# Editing a minibinder against an archaeal cupin

The starting design was an 89-residue helical minibinder set against a cupin type-2 domain-containing protein from Caldiarchaeum subterraneum. All structures and binding effects described here were computed, not measured.

Target sequence: MSKVRSVCWDELAWEKVRDDFHRKMVSGERVMVAKLLLKKGARVQMHRHVNEQLTVVLEGSIKFWFDDNTELVAKTGDVVVIPSNVGHAAEALEDTVTFDIFCTAAGRLANRKRPLPTTIAP

Starting binder: SVVERALDIFRRLREARRGEDPEEASADLLRELYEIIRAIAPEDAAELYARVKREMEEDAARNGLGSPLDPDLSHHAVRLRRIAEEAEQ

Co-folded model of the target and the binder:
Amino acid sequence: MSKVRSVCWDELAWEKVRDDFHRKMVSGERVMVAKLLLKKGARVQMHRHVNEQLTVVLEGSIKFWFDDNTELVAKTGDVVVIPSNVGHAAEALEDTVTFDIFCTAAGRLANRKRPLPTTIAP
Amino acid sequence: SVVERALDIFRRLREARRGEDPEEASADLLRELYEIIRAIAPEDAAELYARVKREMEEDAARNGLGSPLDPDLSHHAVRLRRIAEEAEQ
């Protein structure tokens, strides 16, 4: 059964993805948020996924480039909206902290004729 | 065992997500995985989490960061960790 809960970021351990790229994750049933810590110069390789992604820049600045050959720089306070399956890569232009927010499969499939089981029911 | 079944599903999901436009191809696997995790015993969740984490790290070493950067795979790993940790309280 799903209940309202709170999670303190400071109580979560950082996962080291690489020496210059750490993250923490909190997941609801339909939405997940990852907190990313990227050192200046850290790169996230070109990748894509079915999940729509919003990246909120909390501190610093980050350059994105996309598989349609466009690019942008997002800085503190900006939100980057990355649609489903758009390829993206990134480089931290300075030490950067972001929230990356994704829908889960349960969130994406809720309106299909055969919804995914969730912890909400019963 | 439920741990072995869930691991098989994680492996199949990882493979399906490397393919072209896989959401429908993986939907039944995702449905089954959600059902398993909803009912999983905490000690099985702890074992499964440790094994899933290890396999994702091994896949990243062989094939780059694709598996760790897949939000659906990461989401289920976070769910397993939570179930294991909540039972310890």

Most contacts came from the binder's fourth and fifth helices. Its Leu69 and Pro71 rested among target aromatic rings, while its Asp72 and His75 made hydrogen bonds. The binder's second helix lay against an arginine-rich stretch of the target that included Arg108 and Arg112.

## The start of helix 5

The first mutant combined Tyr34Ile, Pro71Phe and His75Leu. Tyr34, on helix 2, had touched target Ala106, and Pro71 had nestled against target His49, Asn51 and Phe102. His75 had hydrogen-bonded to target Ser27 beside Met32 and Thr104. Put simply, the edits were predicted to make the binder stick far less tightly. No reliable pose emerged. Phenylalanine may have crowded the proline's site, and leucine's side chain could not replace the hydrogen bond.

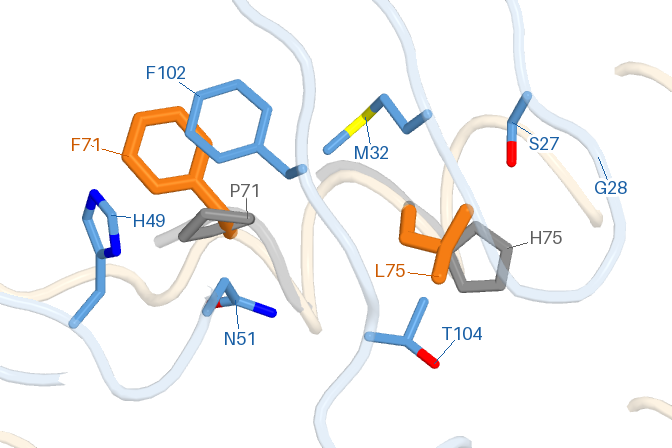
Pro71Phe and His75Leu, with old side chains gray, new ones orange, and target residues including Ser27, His49 and Phe102 blue. These views use one predicted model apiece and draw its polar contacts as dashes; the text goes by what most predictions agree on, which may be fewer bonds.

Next, Arg17Asn removed a helix 1 charge near target Arg108, while His75Phe replaced the partner of target Ser27. Predicted engagement of the target waned sharply, and the binder could not be placed with confidence. Easing repulsion should be harmless, so suspicion fell on losing histidine's polar ring.

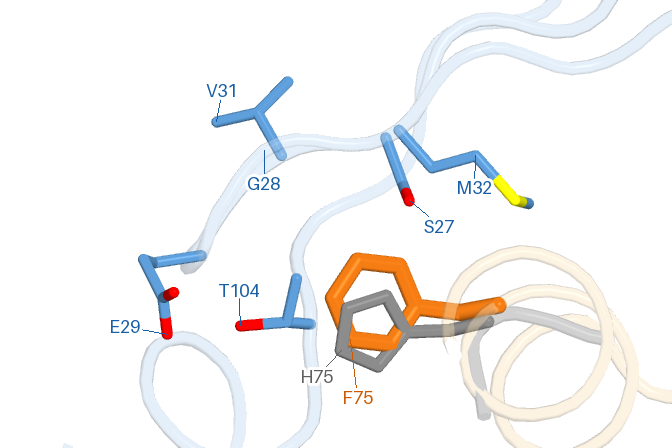
His75Phe near target Ser27, Met32 and Thr104.

Pro71Phe and His75Arg revisited those two helix 5 sites, joined by Arg81Phe, where arginine had only grazed target Met25. Once these were introduced, the design became a much weaker binder in the model. Its placement was uncertain, but the larger residues at 71 and 75 plausibly lacked room.

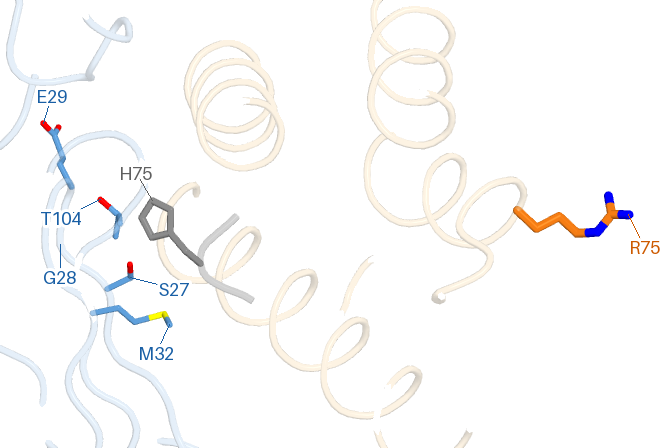
His75Arg, overlaid on the earlier design's pose, near target Ser27, Glu29 and Thr104.

## Helix 4 and the turn beyond it

Pro68Tyr, Leu69Phe and Pro71Tyr put aromatic rings around the turn. Pro68's backbone had hydrogen-bonded to target Arg23, Leu69 had lain against target Phe21, Val44 and His47, and Pro71 against target Phe102. This mutant's computed binding underperformed the incumbent, still the starting design. With no dependable pose, crowding against the target's own rings was only a guess.

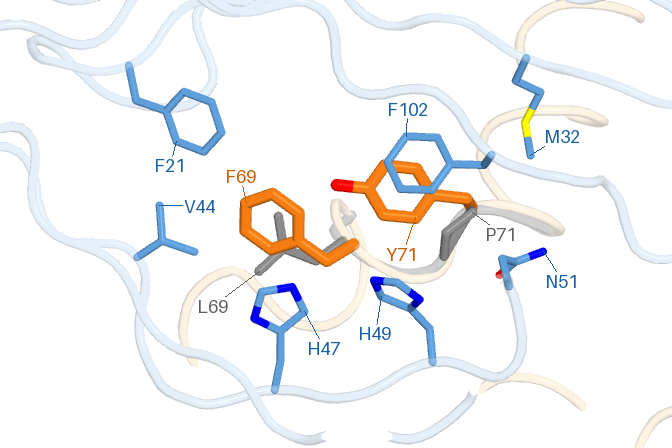
Pro71Tyr and Leu69Phe among target Phe21, His47, His49 and Phe102.

Another mutant carried Arg38Gln, Leu69Val and Asp72Tyr. Arg38 had no regular partner, Leu69 had covered the target's Phe21 patch, and Asp72 had made a hydrogen bond to target Asn51 and a salt bridge to target Arg108. What these edits did to predicted binding was reduce it greatly. The geometry was unresolved, though tyrosine could not keep the salt bridge and valine may have fallen short of the patch.

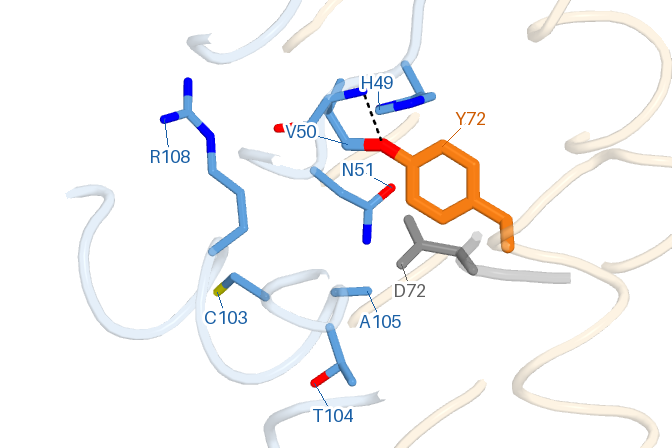
Asp72Tyr beside target Asn51, Ala105 and Arg108.

Leu69Asn and Asp72Phe altered the same two contact sites, while Ser74Gly removed a side chain that had touched target Met25. The trio was predicted to make the binder stick much less tightly, with no clear docking arrangement. Lost hydrophobic contact, lost charge and a helix loosened by glycine could each have contributed.

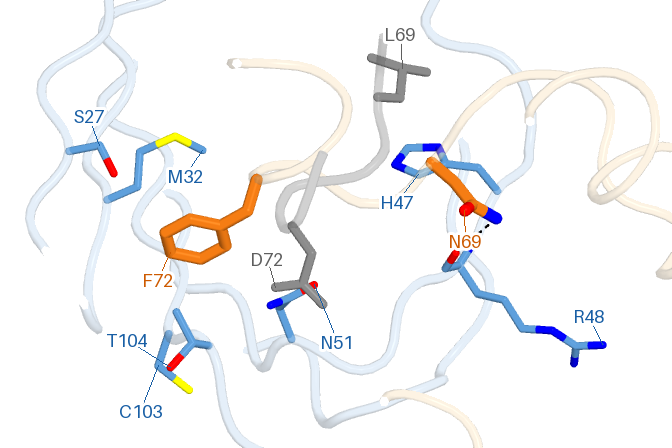
Asp72Phe and Leu69Asn with target His47, Asn51 and Thr104.

Leu65Glu came paired with Ser74Asn. Leu65 had leaned on target Arg18, and Ser74 on target Met25. Modelled engagement intensified, and this mutant became the incumbent. Glu65 kept the contact with target Arg18 and added a salt bridge, while Asn74 stayed against target Met25. The new charge pair was the likeliest benefit, though it was not tested alone, and binder Lys53 now sat near the similarly charged target Arg23.

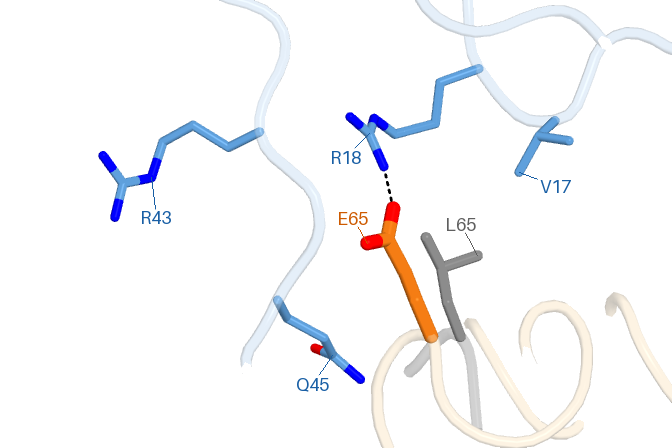
Leu65Glu near target Arg18 and Gln45.

## Helix 2 and the central contacts

Leu30Tyr, Pro68Gln and Pro71Phe followed. Leu30 had touched target Ala105 and Leu116, while the prolines still met target Arg23 and the Phe102 site, respectively. With these edits in, the design became a far weaker predicted binder, lacking a trustworthy pose. The recurrence of Pro71Phe again suggested limited space there.

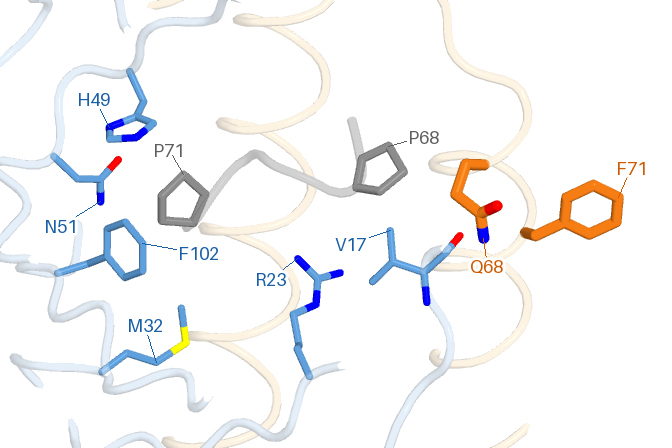
Pro71Phe and Pro68Gln, overlaid on the earlier design's pose, near target Arg23, His49 and Phe102.

Glu23Lys and Asp72His replaced both acids paired with target Arg108, and Arg82Leu removed a positive charge lying against target Arg5. Computed binding fell far short of the incumbent's. No pose was convincing, but depriving target Arg108 of its partners probably outweighed any relief near target Arg5.

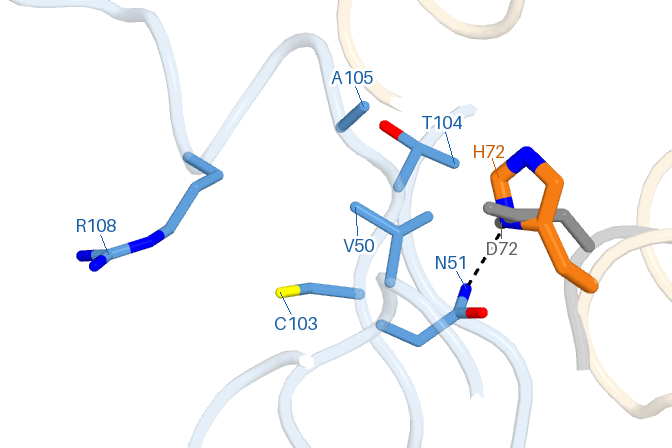
Asp72His near target Asn51 and Arg108.

The next mutant combined Glu35Leu, Glu65Ser and Val78Ile. Glu35 had touched target Pro117, Glu65 had paired with target Arg18, and Val78 had rested on target Met25 and Ser27. The predicted effect was to reduce binding. Leu35 and Ile78 kept the same neighbours, whereas Ser65 gave up the salt bridge and touched target Gln45, supporting the idea that an acid at 65 mattered.

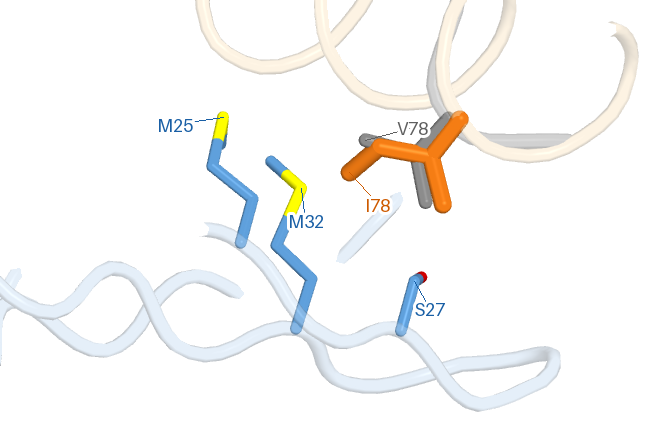
Val78Ile beside target Met25, Ser27 and Met32.

Glu65Arg and Asp72Pro changed the acids facing target Arg18 and Arg108, respectively. Put simply, the binder was now expected to stick far less tightly. Its position was uncertain. Arginine likely turned attraction into repulsion, while proline removed a charge and may have distorted helix 5.

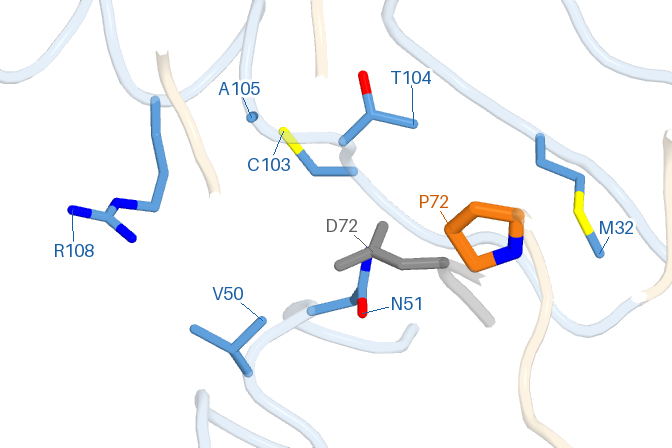
Asp72Pro with target Asn51, Ala105 and Arg108.

Glu20Asp, Glu23Tyr and Tyr34Met edited helix 2 and the preceding loop. The glutamates had formed salt bridges with target Arg48 and Arg108, respectively, and Tyr34 had touched target Ala106, Leu116 and Pro117. Predicted engagement waned. In a shifted pose, Asp20 only brushed target Arg48, Tyr23 met target Val50, and Met34 found no lasting partner. Binder Glu24 and Lys53 also lost salt bridges, so poorer charge pairing was a plausible cause.

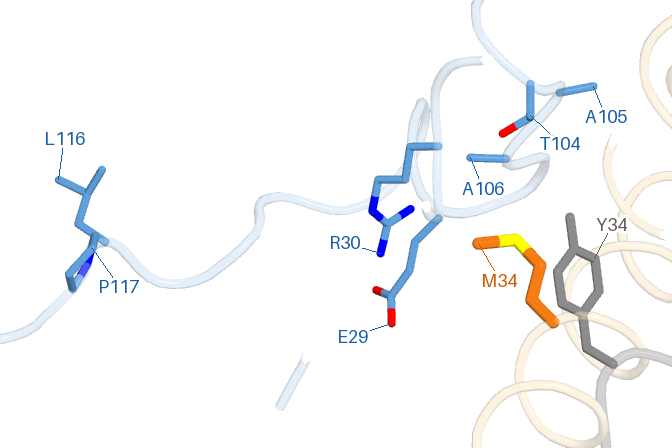
Tyr34Met near target Ala106, Leu116 and Pro117.

Glu23Arg and Asp72Pro returned to the two partners of target Arg108. Once they were introduced, the design became a much weaker binder by prediction, without a settled pose. This fitted a preference for negative charge around that arginine, although proline's backbone effects could not be separated out.

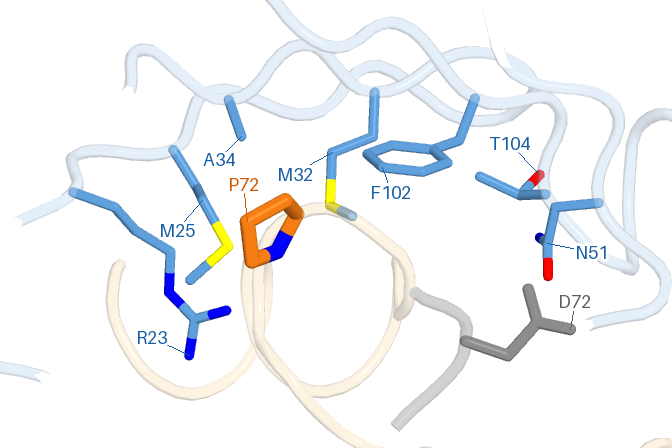
Asp72Pro, overlaid on the earlier design's pose, near target Asn51, Phe102 and Thr104.

## Helix 1 and the rim of the interface

Leu13Ile, Pro68Leu and Glu88Ala came together. Of the old residues, only Pro68 had consistently contacted the target, through its backbone bond to Arg23. This mutant's modelled binding outperformed the incumbent, and all three edits were carried forward. Leu68 kept the bond, while Ile13 and Ala88 stayed off the interface. Binder Tyr34 and His75 gained contacts with target Glu29, but others disappeared, including binder Glu24's salt bridge to target Arg112. The contacts did not clearly explain the gain.

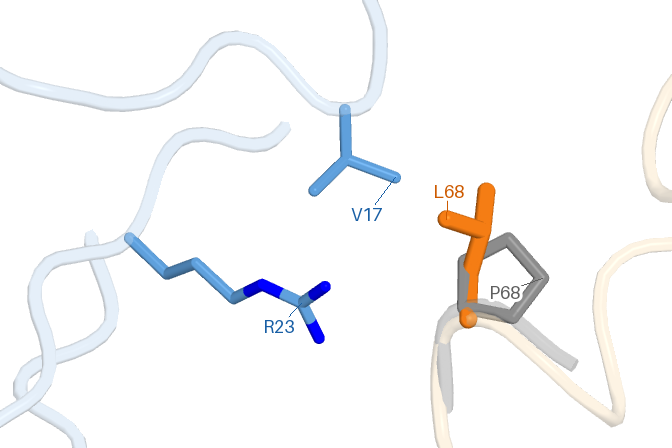
Pro68Leu beside target Val17 and Arg23.

Ile9Leu, Arg17Leu and Tyr34Glu were next. Ile9 had no regular target contact, Arg17 had sat near target Arg108, and Tyr34 had hydrogen-bonded to target Glu29. What this mutant did to predicted binding was improve it, making it the incumbent. Leu17 skimmed target Val50, while Leu9 and Glu34 had no lasting partners. Several other contacts came and went, with binder Pro22 settling against target Val50. Relief of repulsion at 17 may have helped; the earlier Arg17Asn could have had any such benefit masked by His75Phe.

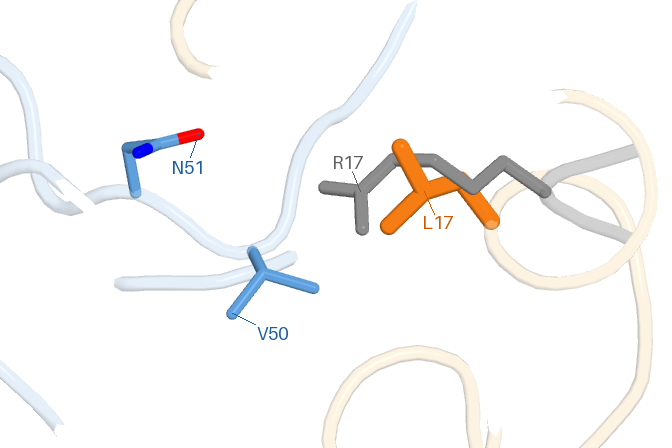
Arg17Leu near target Val50 and Asn51.

Leu69Glu and Asp70Ser altered the turn. Leu69 had rested on target Phe21 and His47, and Asp70 had lightly touched target His49 and Asn51. The pair made the binder stick less tightly in the prediction. Neither new residue held a contact, and binder Glu23's salt bridge was lost along with the backbone bonds from binder Glu65 and Leu68. A charged side chain probably suited this aromatic patch poorly.

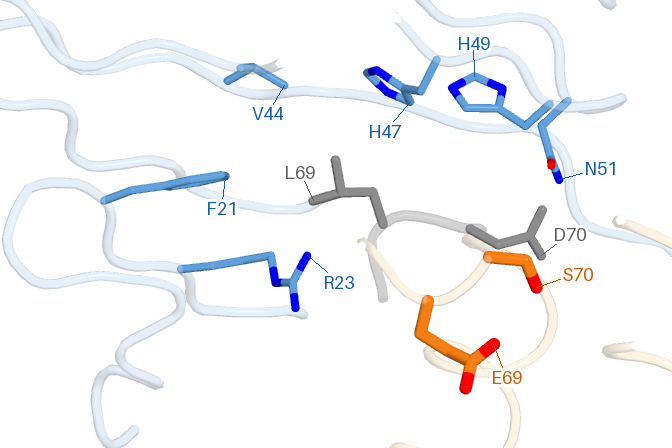
Leu69Glu and Asp70Ser near target Phe21, His47, His49 and Asn51.

## What this target wants from a binder

The best design carried Ile9Leu, Leu13Ile, Arg17Leu, Tyr34Glu, Leu65Glu, Pro68Leu, Ser74Asn and Glu88Ala. It was predicted to bind far better than the start, with a confidently modelled interface.

Final binder: SVVERALDLFRRIREALRGEDPEEASADLLRELEEIIRAIAPEDAAELYARVKREMEEDAARNGEGSLLDPDLNHHAVRLRRIAEEAAQ

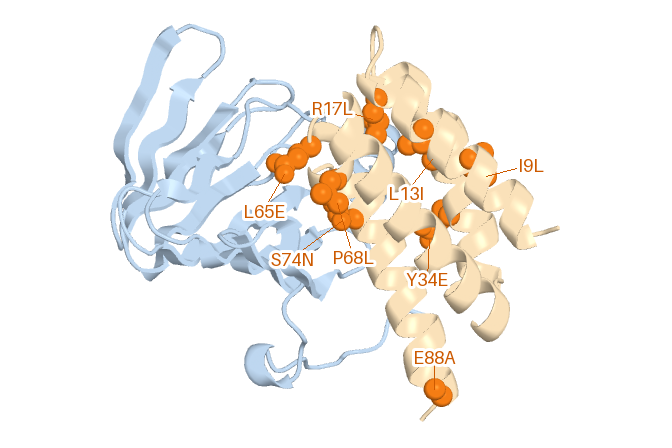
The final complex, with the target pale blue, the binder pale orange and side chains that differ from the start as orange spheres.

The predictions favored keeping the binder's centre intact: a hydrophobic leucine at 69 against target Phe21 and His47, a compact proline at 71 against target His49 and Phe102, an aspartate at 72 for target Asn51 and Arg108, and a hydrogen-bonding histidine at 75 for target Ser27. Binder Asn74 and Val78 covered target Met25, while position 68 bonded through its backbone and accepted leucine.

Around that centre, they favored acids at binder positions 23 and 65, facing target Arg108 and Arg18, and an uncharged residue at 17. They disfavored aromatic bulk at 71, polar residues at 69, replacement of Asp72 or His75, and positive charge at 23 or 65. Because every mutant carried several edits, these preferences for single positions remained inferences.